Researcher: The target is a transmembrane protein from Rhodopirellula, possibly just one domain: MPNFDDCTSSSASNSNDWPSWLTDLAPTVAEPWFAAIQAAVLPGLGDGPTNRELVELLEGDSAKSFTPLQRSGLWLLAGDLDRSHSISQNEKSPEGSFWHGIMHRREGDFGNAKYWFHRVGRHSILSDLSGRYPELHSDADEFVDRVAHAVRTGEQVEACQQVQWTEWQWLMNVS

The starting minibinder is: NKVKESLEEFEEAIEDFKQATKNFKEVIKSGKVTPESAYKFKRAILRLQMRGEYLLRAIDAVQ

Backbone model:
């Protein structure tokens, strides 16, 4: 598993710690992306400001190294929900529906988020999230409700962000 | 500080909403209201609502 959560500086770059979707790229292409993603760990639950560094990378030529599904996930990390949505709304796969549902959850359209999570169907990531976070994620619908509550009240925000961060990482690996 | 950050984010959402309102008025005037154009306006409303909730929470934390 890639370690985007490491808050301590690594004394040496180690490509074995990078996610597979980065290790398939030349190191000079992958390194800026890893650094930008590491700086963006644990994005907010909602529709916050954009991350300028990620936006610049996504607008550049190196973004062509990623699949449309991967770019949809990277746009969500960058906080540009509209650009993520423009991709995921055209993807028919379960992963496309998954990114689409995450986008609607982030924007606060919780009903639409549940609709798109229903269209995901059975997916190992959903069951794995429920296994890892049973108190917050018995299923995707419950997690949508937990996020809605966290946004409204401020309760369990950090816990929800951790679930969302795991979800993002796992979905990127299959996108 | 949370109030400052939340206010800045809310101000951005206000500007987005003003522009989205202007754009949607032109869509109505042209008779081109579609699910896509309506959704673009809905997006701006949703952003304003969520950032307003964040700002209210930040204000309440001062009390």
């Amino acid at each position: 598993m890639p370690n985007f959560d490491d808050c301590t500086s690594s004394s040496a770059s180690n490509s074995n710690d990078w996610p597979s979707w980065l290790t398939d790229l030349a190191p000079t292409v992958a390194e800026p992306w890893f650094a930008a993603i590491q700086a963006a760990v644990l994005p907010g639950l909602g529709d916050g400001p954009t991350n300028r560094e990620l936006v610049e990378l996504l607008e550049g030529d190196s973004a062509k190294s990623f699949t449309p599904l991967q770019r949809s996930g990277l746009w969500l990390l960058a906080g540009d929900l509209d650009r993520s949505h423009s991709i995921s709304q055209n993807e028919k796969s379960p992963e496309g529906s998954f990114w689409h549902g995450i986008m609607h959850r982030r924007e606060g359209d919780f009903g639409n988020a549940k609709y798109w999570f229903h269209r995901v169907g059975r997916h190992s990531i959903l069951s794995d999230l429920s296994g890892r976070y049973p108190e917050l994620h018995s299923d995707a619908d419950e997690f949508v409700d937990r996020v809605a509550h966290a946004v409204r009240t401020g309760e369990q925000v950090e816990a929800c962000q951790q679930v969302q961060w795991t979800e993002w990482q796992w979905l990127m690996n299959v996108s | 500080n949370k109030v400052k950050e939340s206010l800045e984010e809310f101000e951005e959402a206000i500007e987005d909403f003003k522009q989205a309102t202007k754009n949607f008025k032109e869509v109505i005037k042209s008779g081109k209201v579609t699910p896509e154009s309506a959704y673009k306006f809905k997006r701006a409303i949703l952003r304003l609502q969520m950032r307003g909730e964040y700002l209210l929470r930040a204000i309440d934390a001062v009390q």

How does it sit?

Modeller: All structures and binding outcomes here are computed, and none are measured. The binder's second helix lays K42, R43 and R47 against the target's acidic D47, D82, E107 and D109. Binder Y39 and M50 pack on either side, and the first helix contributes E9.

Researcher: Take the binder changes E to F at position 9 and E to L at position 53. E9 rests on target P49, while E53 grazes V151 and R152. How would they alter the interaction?

Modeller: They are predicted to strengthen it, so this mutant becomes the incumbent. F9 covers target G48 and P49, and L53 skims V151. Binder R47 gains a salt bridge to D82, though Y54 leaves V151. Shedding negative charge near an acidic surface may help, but neither change is isolated.

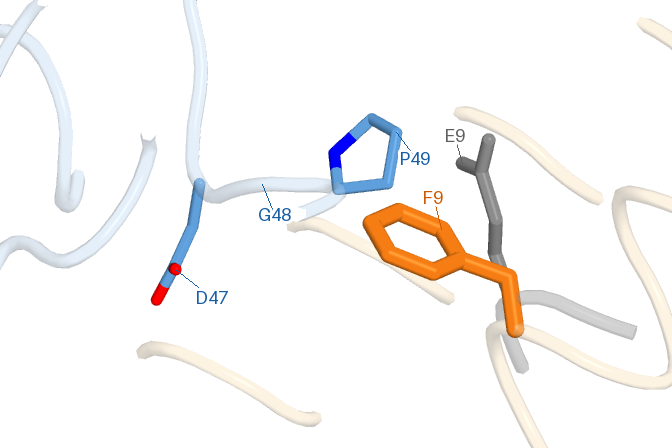
E to F at position 9 beside target D47, G48 and P49, with the old side chain gray, the new one orange and target residues blue. In every panel, a dashed line is a polar contact in that particular model; the text counts only contacts that most of the models share.

Researcher: Is the mutant with R to K at position 43 and R to H at position 47 stronger or weaker than the incumbent? Both arginines pair with target D47 and D82, and R43 also with E107.

Modeller: Much weaker, by prediction. K43 keeps only the D82 bridge, and H47 hardly reaches D47. Arginine's broad charged tip can probably span carboxylates in a way that lysine and the shorter, mostly neutral histidine cannot.

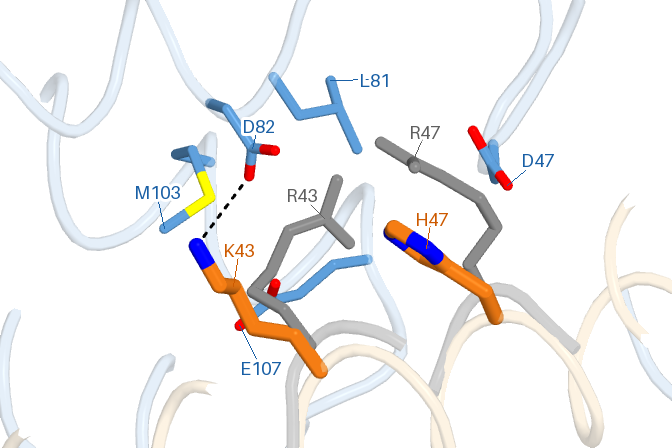
R to K at position 43 and R to H at position 47, near target D47, D82 and E107.

Researcher: Y39 lies against target H85 and H104 and hydrogen-bonds to E107, which L46 also touches. After Y to L at position 39 and L to E at position 46, how well does it bind?

Modeller: Probably far less well, and no reliable placement emerges. Leucine lacks tyrosine's hydroxyl, and E46 could repel E107.

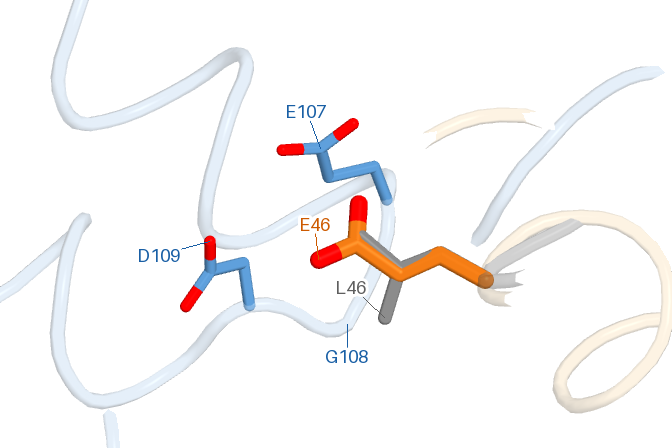
L to E at position 46, overlaid on the earlier pose near target E107 and D109.

Researcher: Are R to V at position 51 and R to M at position 57 likely to hurt? R51 brushes target D47, and R57 lies on T153 and G154.

Modeller: No, predicted binding stays about the same, and the incumbent remains. V51 grazes D47 and G48, M57 retains G154, and neighbouring contacts shuffle. Neither positive charge seems essential.

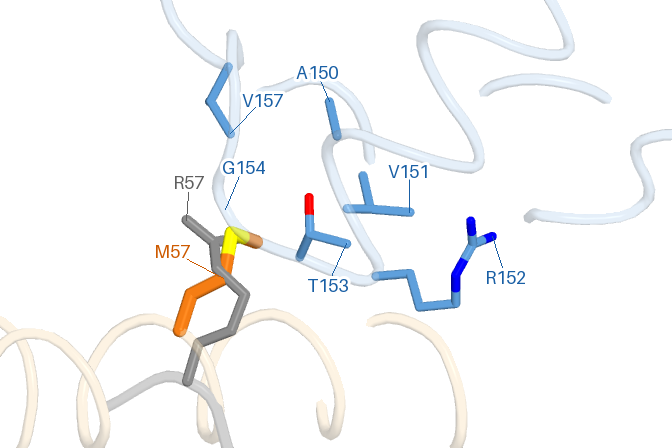
R to M at position 57, near target T153 and G154.

Researcher: Are R to E at position 43 and R to T at position 51 likely to strengthen binding? R43 bridges target D47, D82 and E107, while R51 only skims D47.

Modeller: No, the prediction is far weaker, with no dependable pose. A negative charge among those acids is the likelier culprit, since position 51 tolerates valine.

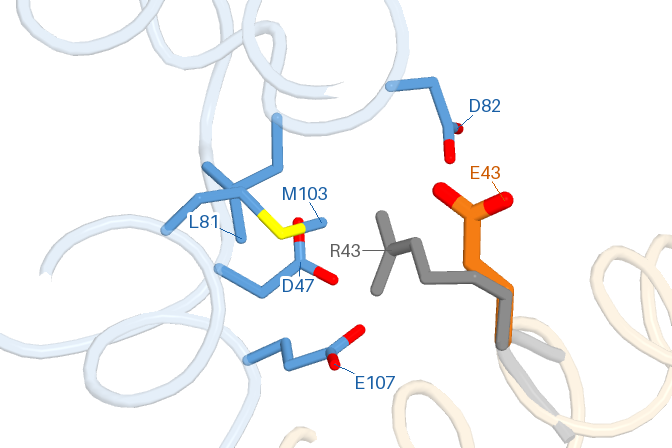
R to E at position 43, overlaid on the earlier pose near target D47, D82 and E107.

Researcher: Do Y to H at position 39 and R to G at position 43 favour binding or disfavour it? Both original residues bond to target E107.

Modeller: They strongly disfavour it in the model. H39 keeps H85 but loses H104 and the E107 hydrogen bond. Glycine offers the acids no side chain and may loosen the helix. Binder R51 takes over R47's bridge to D47, evidently without compensating.

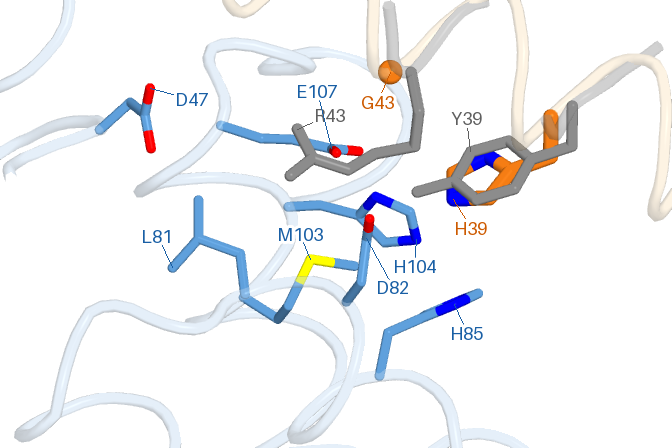
Y to H at position 39 and R to G at position 43, near target D82, H85, H104 and E107.

Researcher: How would Y to E at position 39 and R to Y at position 57 affect the interaction? Y39 sits on the target histidines, and R57 on T153 and G154.

Modeller: They are expected to weaken it greatly, leaving the pose uncertain. E39 trades a ring for an acid near E107, which may be enough, although Y57 could contribute.

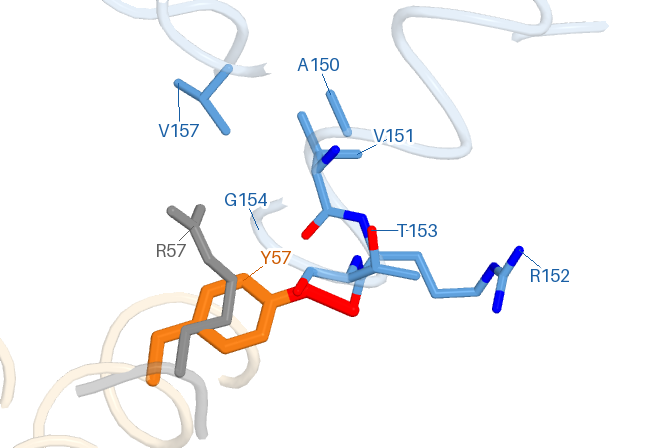
R to Y at position 57, near target T153 and G154.

Researcher: Is the mutant with Y to A at position 39 and K to N at position 42 stronger or weaker? Y39 hydrogen-bonds to target E107, and K42 pairs with D109.

Modeller: Far weaker, as modelled, with no convincing docking. Alanine presumably leaves the histidines uncovered, and neutral asparagine cannot form a salt bridge.

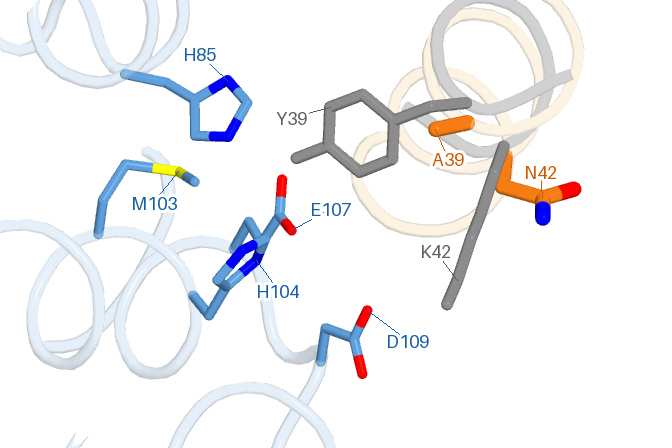
Y to A at position 39 and K to N at position 42, near target H85, H104, E107 and D109.

Researcher: Y39 covers target H85 and H104, and M50 lies against G46 and V151. After Y to S at position 39 and M to H at position 50, how does it bind?

Modeller: Probably much less well, and its position is unresolved. Serine's hydroxyl likely falls short of E107, and polar histidine may fit poorly where flexible methionine meets valine.

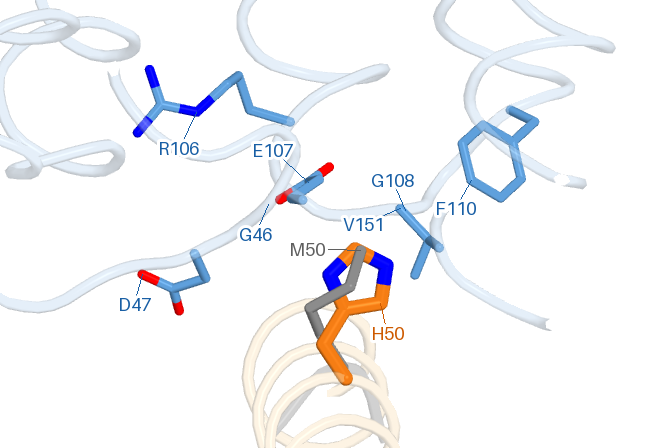
M to H at position 50, near target G46 and V151.

Researcher: Would R to M at position 51 and R to G at position 57 hurt? The arginines graze target D47 and rest on T153 and G154, respectively.

Modeller: Yes, the predicted loss is large, with no trustworthy pose. Valine and methionine are tolerated at these respective positions, so lost charge is an unlikely explanation. Glycine may fray the helix or sacrifice packing, but M51 is not cleared.

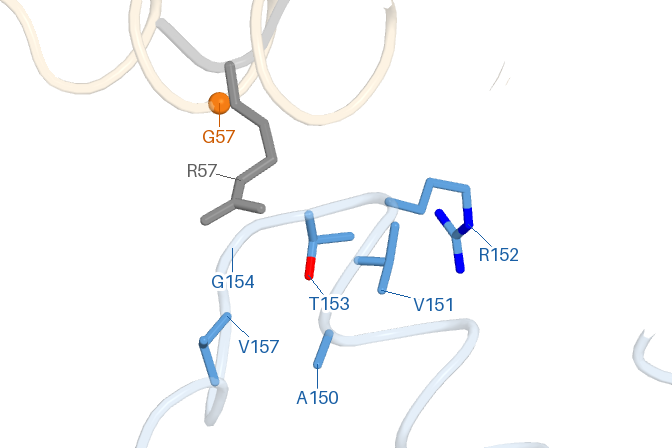
R to G at position 57, near target T153 and G154.

Researcher: Are R to A at position 43 and L to Y at position 46 likely to strengthen binding? Both old side chains press against target E107.

Modeller: No, they probably weaken it sharply. A43 scarcely reaches E107, and Y46 lies on G108 and D109 instead. Binder R47 swaps D47 for E107 and R51 picks up D47, but these bridges apparently cannot replace R43's.

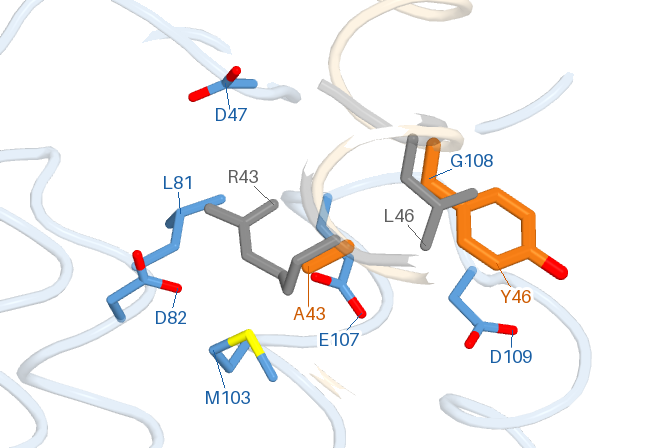
R to A at position 43 and L to Y at position 46, near target D47, D82, E107 and D109.

Researcher: Do Y to S at position 39 and L to A at position 46 favour or disfavour binding? Y39 and L46 both contact target E107.

Modeller: The prediction heavily disfavours them and finds no settled pose. Shrinking both side chains probably removes the packing around E107.

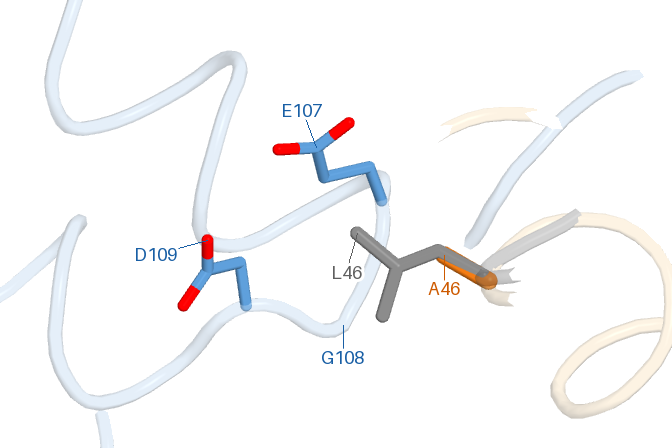
L to A at position 46, overlaid on the earlier pose near target E107 and D109.

Researcher: How would R to L at position 43 and L to A at position 53 alter things? Besides its bridges, R43 packs against target M103, while L53 brushes V151.

Modeller: Computed binding drops steeply, and the placement is unreliable. Leucine might pack but cannot balance the acids, which probably matters more than trimming L53.

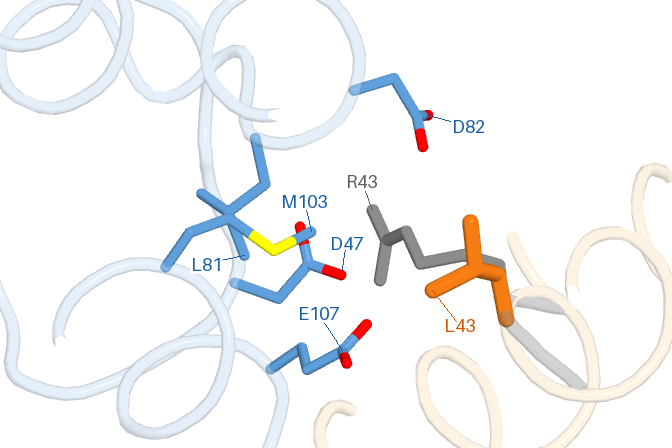
R to L at position 43, overlaid on the earlier pose near target D47, D82, M103 and E107.

Researcher: Is the mutant with F to V at position 9 and Q to L at position 63 stronger or weaker? F9 covers target G48 and P49, and Q63 has no lasting contact.

Modeller: Stronger, by prediction, and it becomes the incumbent. V9 keeps P49, binder R51 hydrogen-bonds to G48's backbone, and Y54 regains V151. The smaller valine may make room for R51. L63 has no steady contact either, so the contacts cannot explain any part it plays.

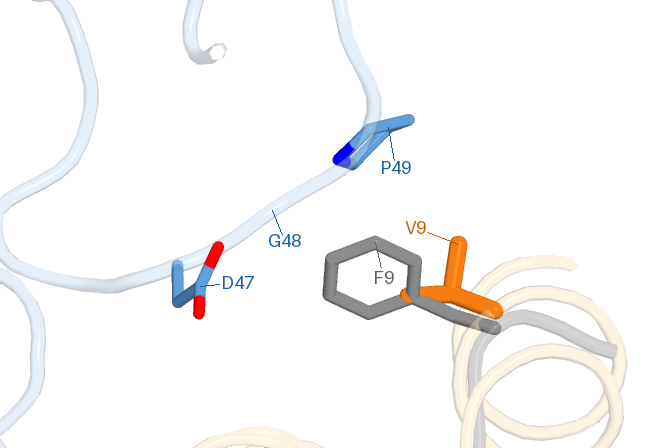
F to V at position 9, beside target D47, G48 and P49.

Researcher: Y39 still meets the target histidines, and R51 now bonds to the backbone of D47 and G48. After Y to R at position 39 and R to A at position 51, how well does it bind?

Modeller: Probably far less well, with no credible pose. Alanine cannot make those bonds, and a positive charge at 39 may be no substitute for ring packing.

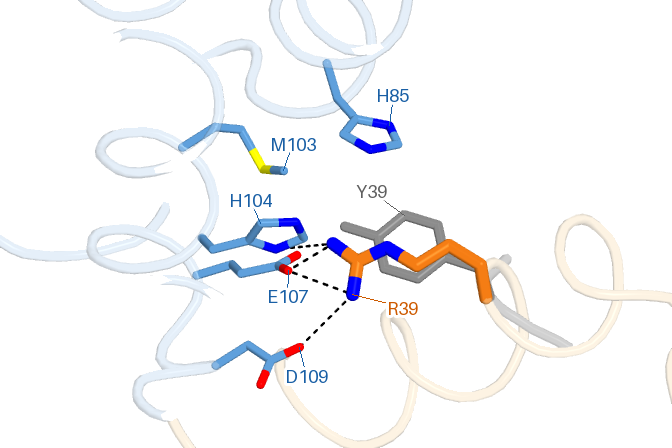
Y to R at position 39, near target H85, H104 and E107.

Researcher: Are R to Y at position 43 and M to I at position 50 likely to hurt? R43 ties together target D47, D82 and E107, and M50 touches G46 and V151.

Modeller: Yes, severely in the prediction, which leaves the docking uncertain. Tyrosine supplies no positive charge, and branched isoleucine may lack methionine's reach.

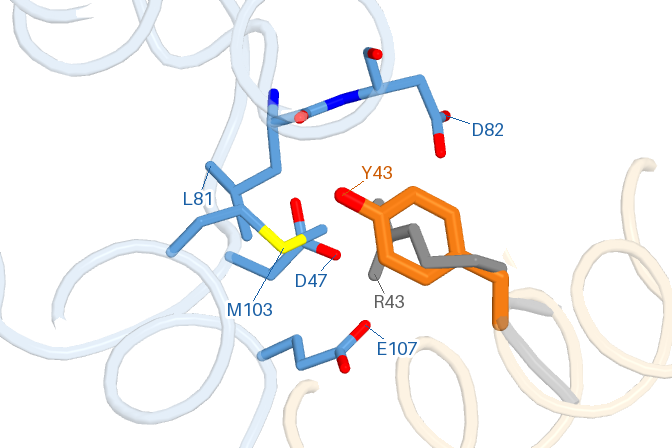
R to Y at position 43, overlaid on the earlier pose near target D47, D82 and E107.

Researcher: Which design is best overall?

Modeller: The incumbent carrying V9, L53 and L63, predicted to bind far better than the start, with a confidently modelled interface: NKVKESLEVFEEAIEDFKQATKNFKEVIKSGKVTPESAYKFKRAILRLQMRGLYLLRAIDAVL

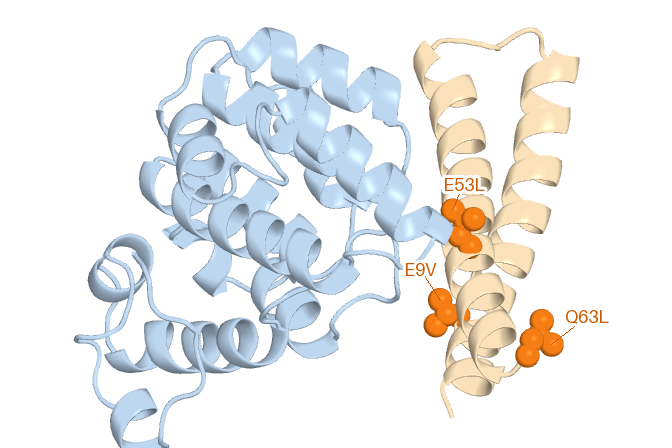
The whole final complex, with the target pale blue, the binder pale orange and side chains differing from the start as orange spheres.

Researcher: What does this target want from a binder?

Modeller: The predictions favour arginine at binder position 43, among target D47, D82 and E107, supported by R47 and by K42 opposite D109. They favour tyrosine at 39, with its ring on H85 and H104 and its hydroxyl at E107. Every mutant replacing R43 or Y39 fares far worse, though each also carries a second change.

Around that core they favour nonpolar packing: L46 on E107, M50 on G46 and V151, V9 on P49 and L53 against R152. Positions 51 and 57 allow some substitution, although R51 makes backbone hydrogen bonds in the best design. They argue against acids facing the acidic patch, glycine in the binding helix, and shrinking the central side chains.